An isoleucine in a surface loop sits where the heavy and light chains of an antibody meet our target, an OmpR/PhoB-type domain-containing protein from Chloroflexota. Around it, loops and strands offer a mixture of nonpolar side chains, charges and exposed backbone.

Here is the target: MPGKDGIYIEKSTRCVWVDGILRPRKLSTSECKLLLFLASRNGEICSREETVHAVYRCKYQPGIDNGRLDALVEHARNKIENNPRSPRFLLTVYRAGHQLMGYSGNAR

And here is our starting antibody Fv: VH: EVQLVQSGAEVKKPGESLKISCKASGYSFTFYFIGWVRQMPGKGLEWMGIIWPNNGKARYSPSFQGQVTISADKSISTAYLQWSSLKASDTAMYYCARGGRQILALDYWGQGTLVTVSS VL: DIQMTQSPSSLSASVGDRVTITCQASQDIKGLLNWYQQKPGKAPKLLIYDAKKLQTGVPSRFSGSGSGTDFTLTISSLQPEDIATYYCQQGDKSYRFTFGQGTKVEIK

Predicted starting complex, target first:
Amino acid sequence: MPGKDGIYIEKSTRCVWVDGILRPRKLSTSECKLLLFLASRNGEICSREETVHAVYRCKYQPGIDNGRLDALVEHARNKIENNPRSPRFLLTVYRAGHQLMGYSGNAR
Amino acid sequence: EVQLVQSGAEVKKPGESLKISCKASGYSFTFYFIGWVRQMPGKGLEWMGIIWPNNGKARYSPSFQGQVTISADKSISTAYLQWSSLKASDTAMYYCARGGRQILALDYWGQGTLVTVSS
Amino acid sequence: DIQMTQSPSSLSASVGDRVTITCQASQDIKGLLNWYQQKPGKAPKLLIYDAKKLQTGVPSRFSGSGSGTDFTLTISSLQPEDIATYYCQQGDKSYRFTFGQGTKVEIK
């Protein structure tokens, strides 16, 4: 259910609402998996390893997966953030991982 | 301007309940964690736990699990620390603090609430 | 839980002196180490986060260094207003933070 404050993601359509307004671009399958995984963790910080496992269902390989995850995060930010260089929702916490803040629906 | 304003000092007896507050202003309350820190007289800082105000989920340091309740009311941008039955050993200064964006640090602190528990 | 051990517990130095405070973690904390200043009768204030990044408004005479388990806060030229107790704190992604015991700094 889209809320009037925050971010909401509809899994079946991969559509994104920010502050109750539909964003113009749908999420890719991987972007949707990323954001819904982070949303299910209720603002907790998720390690790169657990995030790669949740999105790609594979054993974590830092040399390959760090770049792939970084690109995925960047692409998701471009769709959900007004300023991807100063994100409101999809945050990177230095040396700890990623988190999604402000999710306005039920991720489960 | 980010501010965390805590409720006033409390003088209580053992066995009494208490709920102290931390009112946030100047930022979007549900986008940041609020933590609680105890400082016993003449002692250092002790981490008690944290809350995510959007969904009310709290996490406690093992030393404080089951000893206190951390809660929030997002409609009034306020976090709470609560005891069901105070002990003399609960005498301390209690701070609330906000978690910083994209860091695992406490970037803004309340002024503290002194709780004195004595017979 | 991760134990944080500061040293020394107290020190006295003259205005202009270089002051060093150390903090040792019981295990590798991946540079997720923060420093706080608490002046007498006041709430703590964040000085340094992620081992070496200066918080906005903190004078440049403060610096942090270290990695792994061993971290240092340095005041390059001690000033009278630096009388305080300094605490390190490890930043754990599950929010089970721990603080060092504190180091009290006084002027001779």
């Amino acid at each position: 259910m889209p809320g009037k404050d925050g971010i909401y993601i509809e899994k079946s359509t991969r559509c994104v609402w920010v502050d109750g307004i539909l964003r113009p671009r749908k999420l890719s399958t991987s972007e949707c998996k990323l954001l819904l995984f982070l949303a299910s963790r209720n603002g907790e910080i998720c390690s790169r390893e657990e995030t790669v496992h949740a999105v790609y269902r594979c054993k974590y390989q830092p040399g390959i997966d760090n770049g792939r995850l970084d690109a995925l995060v960047e692409h998701a930010r471009n769709k959900i953030e007004n300023n991807p260089r100063s994100p409101r929702f999809l945050l990177t916490v230095y040396r700890a991982g990623h988190q999604l803040m402000g999710y306005s629906g039920n991720a489960r | 301007e980010v501010q965390l304003v805590q409720s006033g000092a409390e003088v209580k007896k053992p066995g009494e309940s208490l709920k102290i507050s931390c009112k946030a202003s100047g930022y979007s309350f549900t986008f940041y964690f609020i933590g609680w820190v105890r400082q016993m007289p003449g002692k250092g800082l002790e981490w008690m736990g944290i809350i995510w105000p959007n969904n009310g989920k709290a996490r406690y340091s093992p030393s404080f699990q089951g000893q206190v309740t951390i809660s929030a009311d997002k409609s009034i941008s306020t976090a709470y620390l609560q005891w069901s039955s105070l002990k003399a050993s609960d005498t301390a200064m209690y701070y609330c603090a906000r978690g910083g964006r994209q860091i695992l640090a406490l970037d803004y602190w309340g002024q503290g609430t002194l709780v004195t528990v004595s017979s | 839980d991760i134990q944080m051990t500061q040293s020394p517990s107290s020190l006295s130095a003259s205005v202009g002196d270089r002051v060093t405070i150390t903090c040792q973690a019981s295990q590798d904390i991946k540079g997720l180490l923060n420093w706080y200043q608490q002046k007498p009768g006041k709430a703590p204030k964040l000085l340094i986060y992620d081992a070496k990044k200066l918080q906005t408004g903190v004078p440049s005479r403060f610096s942090g260094s270290g990695s792994g388990t061993d971290f240092t806060l340095t005041i390059s030229s001690l000033q009278p207003e630096d009388i305080a107790t300094y605490y390190c704190q490890q930043g754990d992604k599950s929010y089970r933070f721990t603080f060092g015991q504190g180091t009290k700094v006084e002027i001779k």

Every structure we discuss is predicted, and every effect on binding is computed from those models, not measured. Numbering runs sequentially along each chain. Antibody residues are labelled heavy or light, and the rest belong to the target. Each candidate is built on the best design so far, which we call the reference.

We begin with light L32F + light D50S. Light Leu32, in CDR-L1, grazes Tyr94, Arg95 and Ala96, while light Asp50, in CDR-L2, rests against Tyr94. Due to this pair, the predicted interaction is undermined. The phenylalanine settles against Arg95 and Ala96, but the serine has no lasting contact, and light Tyr95 shifts from Ile45 and Gln99 toward Glu44. Those losses may outweigh the gains, though we cannot blame either substitution alone.

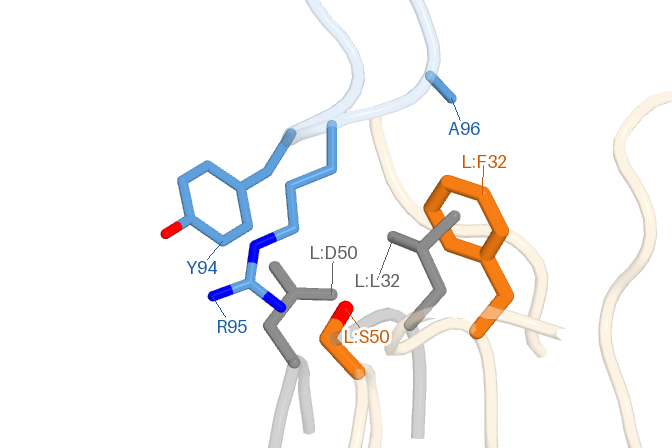
Light L32F + light D50S beside target Tyr94, Arg95 and Ala96, with old side chains gray, new ones orange and target residues blue. Each close-up shows one of several predicted models, with close polar atoms joined by dashes; only those that persist from model to model count as bonds in the text.

Take light Y95Q, in CDR-L3, where the tyrosine lies against Ile45 and hydrogen-bonds to Gln99. When it comes to this substitution, predicted binding gets much worse. The antibody can no longer be placed reliably, so we have no new contacts to inspect. Glutamine can still form hydrogen bonds, which suggests that the ring's surface or reach matters.

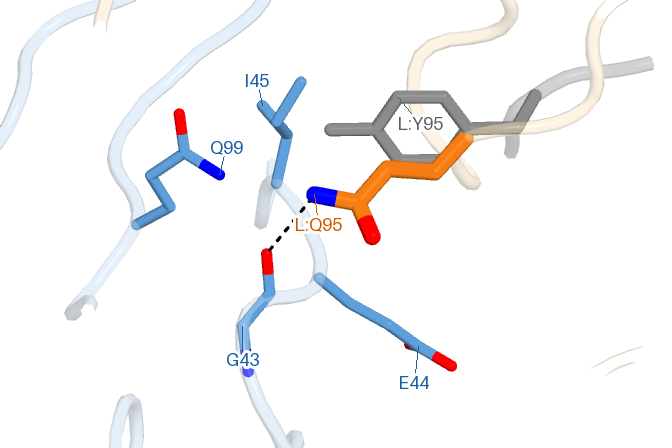
Light Y95Q with target Gly43, Glu44, Ile45 and Gln99.

Light L32A trims the leucine that brushes Tyr94, Arg95 and Ala96. Against the reference, this candidate loses on predicted affinity. Its pose is uncertain, but even a glancing leucine may help fill the interface or support neighboring loops.

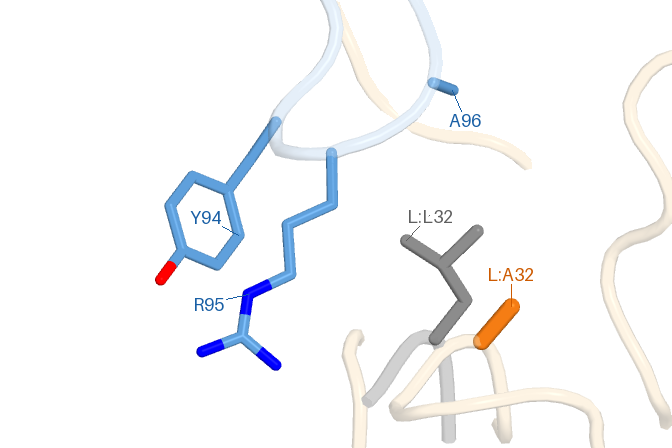
Light L32A with target Tyr94, Arg95 and Ala96.

Consider heavy L104Y + light Y95T. Heavy Leu104, in CDR-H3, touches Ile45 and Val93, and light Tyr95 meets Ile45 and Gln99. This mutant should bind far less avidly than the reference. No dependable arrangement emerges. One neighbor of Ile45 grows while another shrinks, so crowding and lost packing are both plausible.

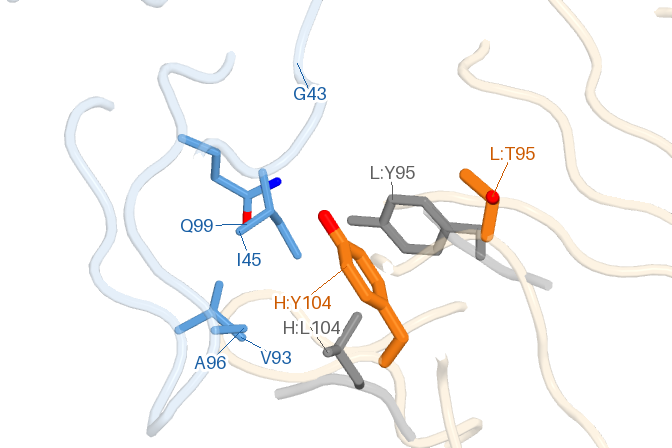
Heavy L104Y + light Y95T, laid onto the reference pose, with target Gly43, Ile45, Val93, Ala96 and Gln99.

Light K93W replaces a CDR-L3 lysine that leans on Ile45 and forms a salt bridge with Glu50. It is expected to weaken binding severely. The model offers no convincing complex. The salt bridge is necessarily gone, and a broad, rigid indole may not fit where a flexible chain lies.

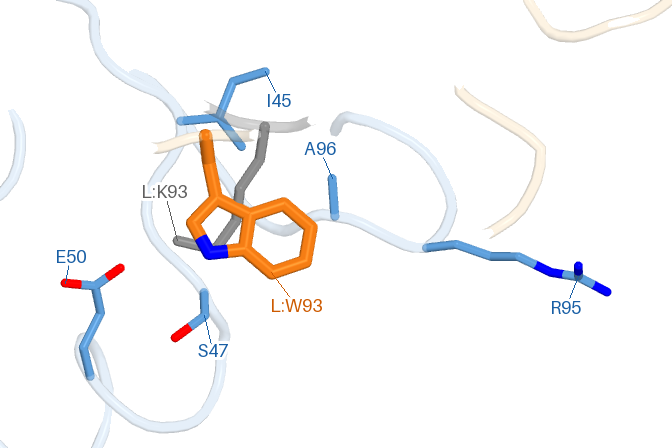
Light K93W with target Ile45, Ser47, Glu50, Arg95 and Ala96.

Over in CDR-H2, heavy N55S shortens an asparagine that only just reaches Asn42. With this substitution, the modelled interaction is essentially undisturbed. Serine sits more closely against Asn42, while contacts elsewhere reshuffle, including the loss of the bond from light Tyr95 to Gln99. The changes seem to cancel, and the starting design remains our reference.

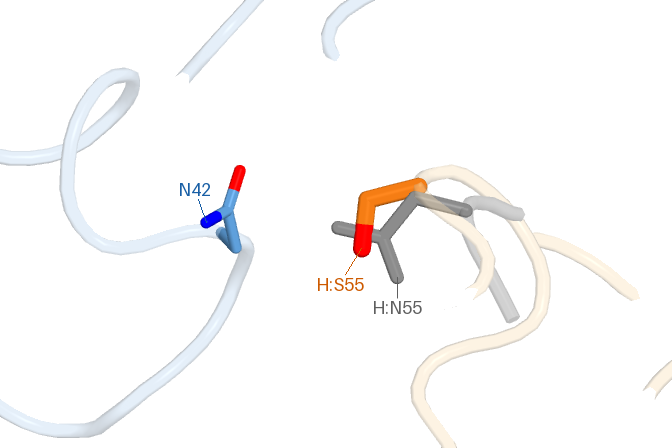
Heavy N55S beside target Asn42.

Heavy L104V takes a carbon from the side chain that covers Ile45 and Val93. Now, when it comes to this candidate, computed binding gets worse. Valine only skims those same residues. It is still nonpolar, but apparently too short to fill the space.

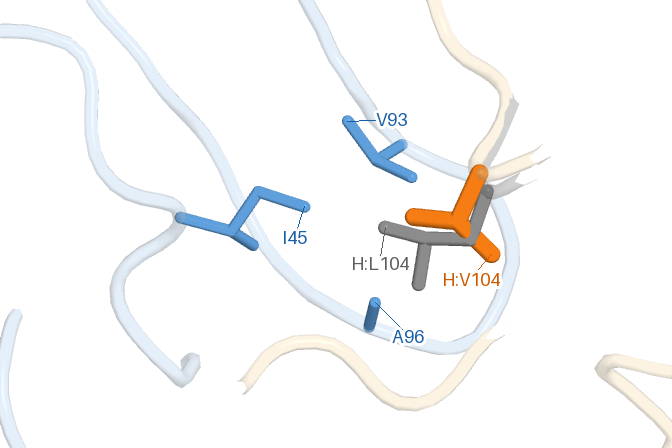
Heavy L104V with target Ile45, Val93 and Ala96.

Next is heavy D107L + light K93L. Heavy Asp107, in CDR-H3, has no persistent contact with the target, while light Lys93 engages Ile45 and Glu50. Against the reference, this variant wins on predicted affinity. Light Leu93 gives up the salt bridge and nestles against Ile45 and Ala96, and heavy Leu107 stays out of steady contact. Among other shifts, heavy Tyr32 takes over from heavy Trp52 against Met101. Nonpolar packing by light Leu93 is a tempting explanation, but the heavy substitution could act indirectly. Both go forward in our new reference.

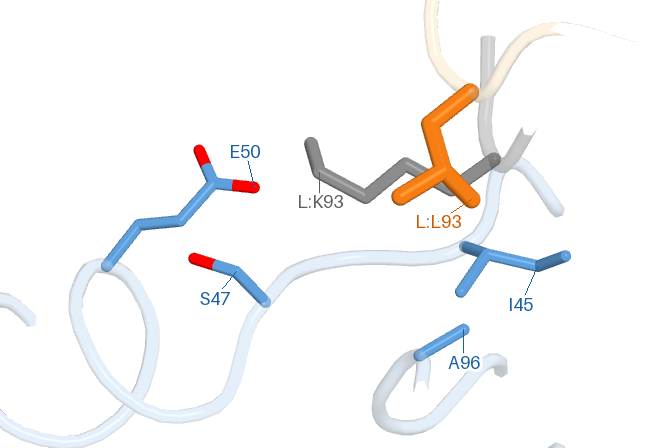
Light K93L with target Ile45, Ser47, Glu50 and Ala96.

On that background comes heavy N54P + light Y95K. Heavy Asn54, in CDR-H2, hydrogen-bonds to the backbone of Tyr103. Light Tyr95 now lies along Glu44 and bonds to the backbone of Ile45. The mutant should bind much less avidly than the reference, and its placement is unresolved. Proline lacks the side-chain amide and restricts the loop, while lysine lacks the ring, so either could be responsible.

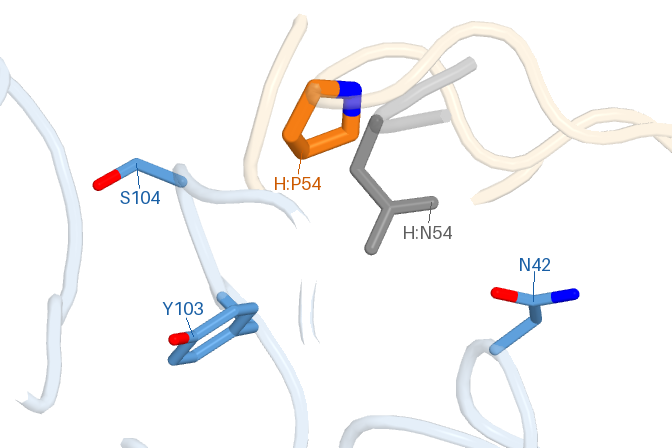
Heavy N54P with target Asn42, Tyr103 and Ser104.

Light L93V shortens the leucine that spans Ile45 and Ala96. It is expected to weaken binding. Valine keeps Ala96 but lets go of Ile45, suggesting that this position needs reach as well as nonpolar character.

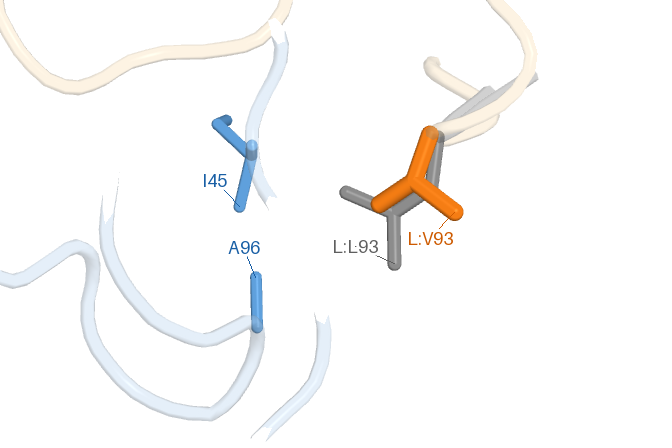
Light L93V with target Ile45 and Ala96.

Turn to CDR-H1 and heavy F31Y. The phenylalanine is tucked among Gly6, Arg88, Phe89, Met101 and Gly102. Due to the added hydroxyl, the predicted interaction is undermined. Tyrosine keeps Phe89, Met101 and Gly102, touches Asp5 instead of Gly6, and trades packing against Arg88 for a hydrogen bond. That bond may not repay the cost of taking a hydroxyl out of water. Elsewhere, light Lys52 comes near Arg95, bringing like charges together.

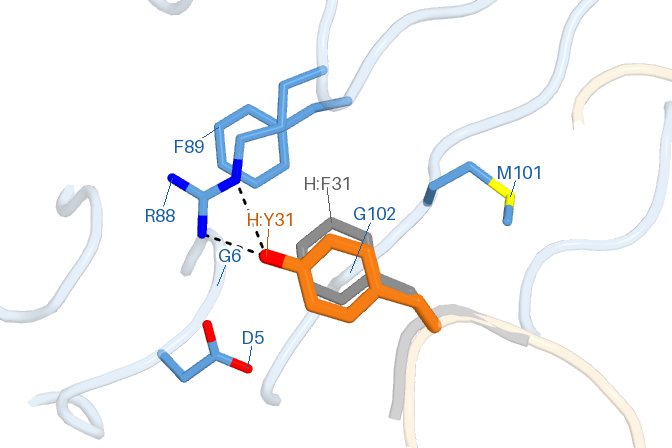
Heavy F31Y with target Asp5, Gly6, Arg88, Phe89, Met101 and Gly102.

Now take heavy K57R + light Y95L. In the reference, heavy Lys57 of CDR-H2 merely brushes Asn42, while light Tyr95 holds Glu44 and the Ile45 backbone. When it comes to this pair, predicted binding gets far worse, with no trustworthy pose. Arginine keeps the charge, so suspicion falls on the lost tyrosine, although this candidate does not isolate it.

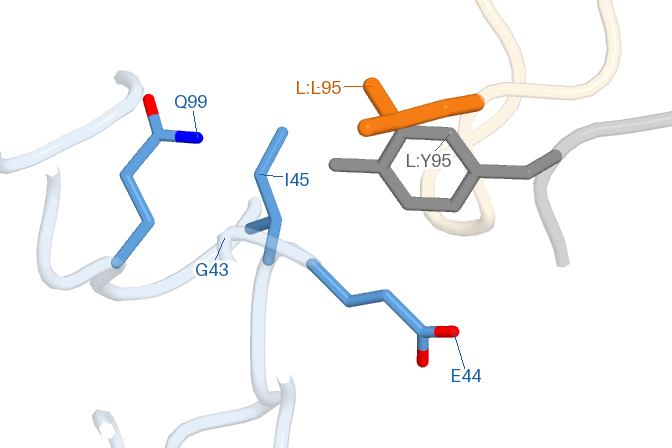
Light Y95L with target Gly43, Glu44, Ile45 and Gln99.

Heavy N54M changes only the asparagine bonded to the Tyr103 backbone. Against the reference, it loses on computed affinity. Methionine lies against Tyr103 without making that bond, so packing appears to be a poor exchange for a well-placed polar contact.

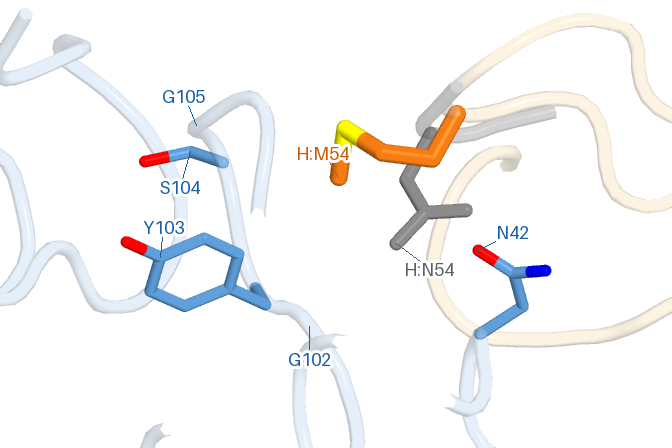
Heavy N54M with target Asn42, Gly102, Tyr103, Ser104 and Gly105.

Heavy F31R puts a charged side chain in place of the ring surrounded by Gly6, Arg88, Phe89, Met101 and Gly102. This mutant should bind far less avidly than the reference. We get no reliable picture of its contacts, but a positive charge probably sits badly in a largely nonpolar pocket bordered by Arg88.

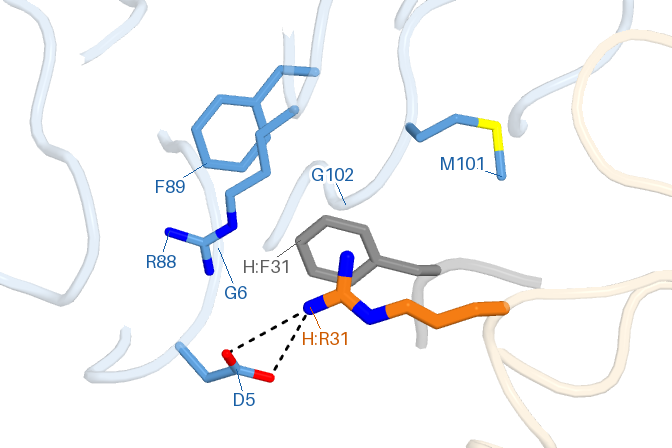
Heavy F31R with target Asp5, Gly6, Arg88, Phe89, Met101 and Gly102.

Heavy L104I moves the branch point of a side chain that, in this reference, rests on Ile45. It is expected to improve binding. Isoleucine touches that same residue, so the contacts do not explain the gain. Perhaps its shape fits more snugly while keeping the length that valine lacks. This candidate becomes the reference.

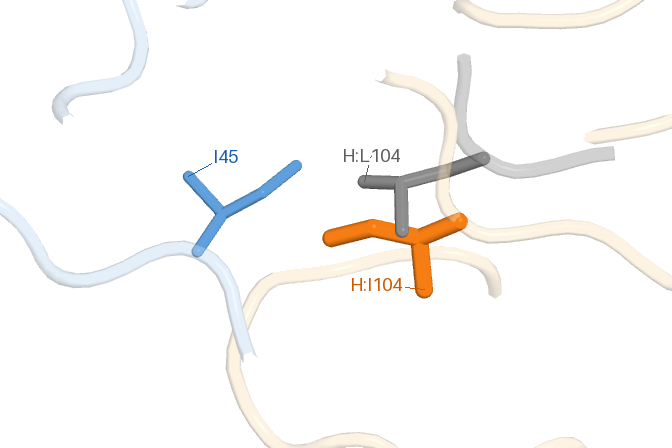
Heavy L104I beside target Ile45.

Heavy Y32R replaces the CDR-H1 tyrosine lying against Met101. Due to this substitution, the modelled interaction is badly undermined, and no credible pose remains. Aromatic rings pair well with methionine, and arginine likely cannot supply the same packing.

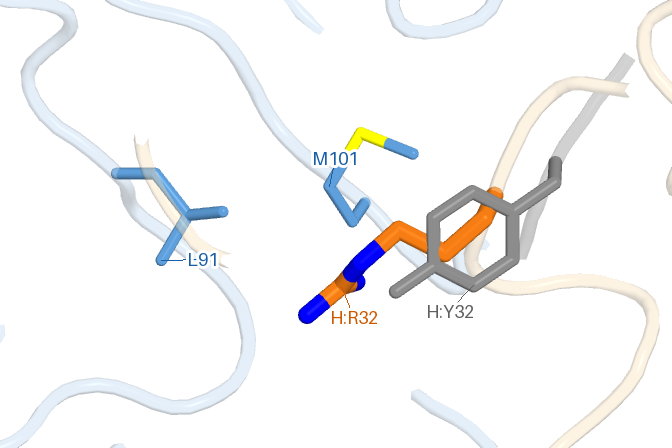
Heavy Y32R with target Leu91 and Met101.

Our best design, then, carries heavy L104I + heavy D107L + light K93L. It is predicted to bind far better than the start, although confidence in its modelled interface is only moderate.

Here is its sequence: VH: EVQLVQSGAEVKKPGESLKISCKASGYSFTFYFIGWVRQMPGKGLEWMGIIWPNNGKARYSPSFQGQVTISADKSISTAYLQWSSLKASDTAMYYCARGGRQIIALLYWGQGTLVTVSS VL: DIQMTQSPSSLSASVGDRVTITCQASQDIKGLLNWYQQKPGKAPKLLIYDAKKLQTGVPSRFSGSGSGTDFTLTISSLQPEDIATYYCQQGDLSYRFTFGQGTKVEIK

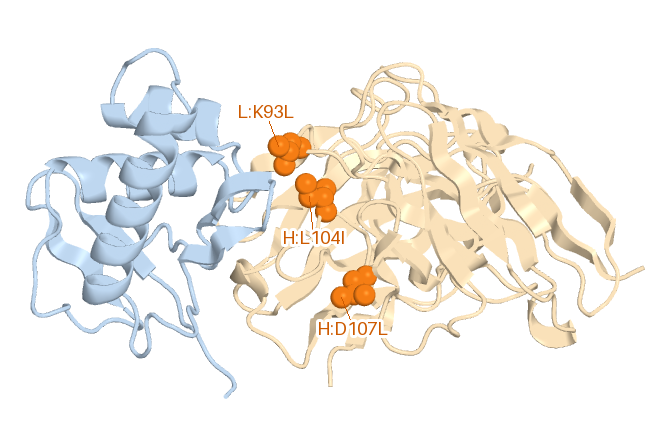
The whole final complex, with the target pale blue, the antibody pale orange and side chains that differ from the start as orange spheres.

So what does this target want? Around Ile45, the predictions favor aliphatic side chains with enough reach: isoleucine at heavy 104 and leucine at light 93, the latter arriving alongside heavy Leu107, whose own contribution is unknown. Beside them they favor tyrosine at light 95, with its ring along Glu44 and a hydrogen bond to the Ile45 backbone. Every candidate lacking that tyrosine fares far worse. Around Met101, they favor aromatic rings, phenylalanine at heavy 31 and tyrosine at heavy 32.

Polar contacts complete the modelled interface. Heavy Asn54 is preferred against the Tyr103 backbone. Heavy Arg101 and heavy Gln102 bond to the backbone at Pro87 and Thr92, and heavy Arg59 pairs with Glu44, though no candidate tests those positions.

The predictions discourage shrinking heavy 104 or light 93 to valine, putting tryptophan at light 93, trimming light Leu32 to alanine, adding a hydroxyl to heavy Phe31, and replacing heavy Phe31 or heavy Tyr32 with arginine. What they favor is nonpolar packing of closely matched size, with the hydrogen bonds to the Ile45 and Tyr103 backbone kept in place.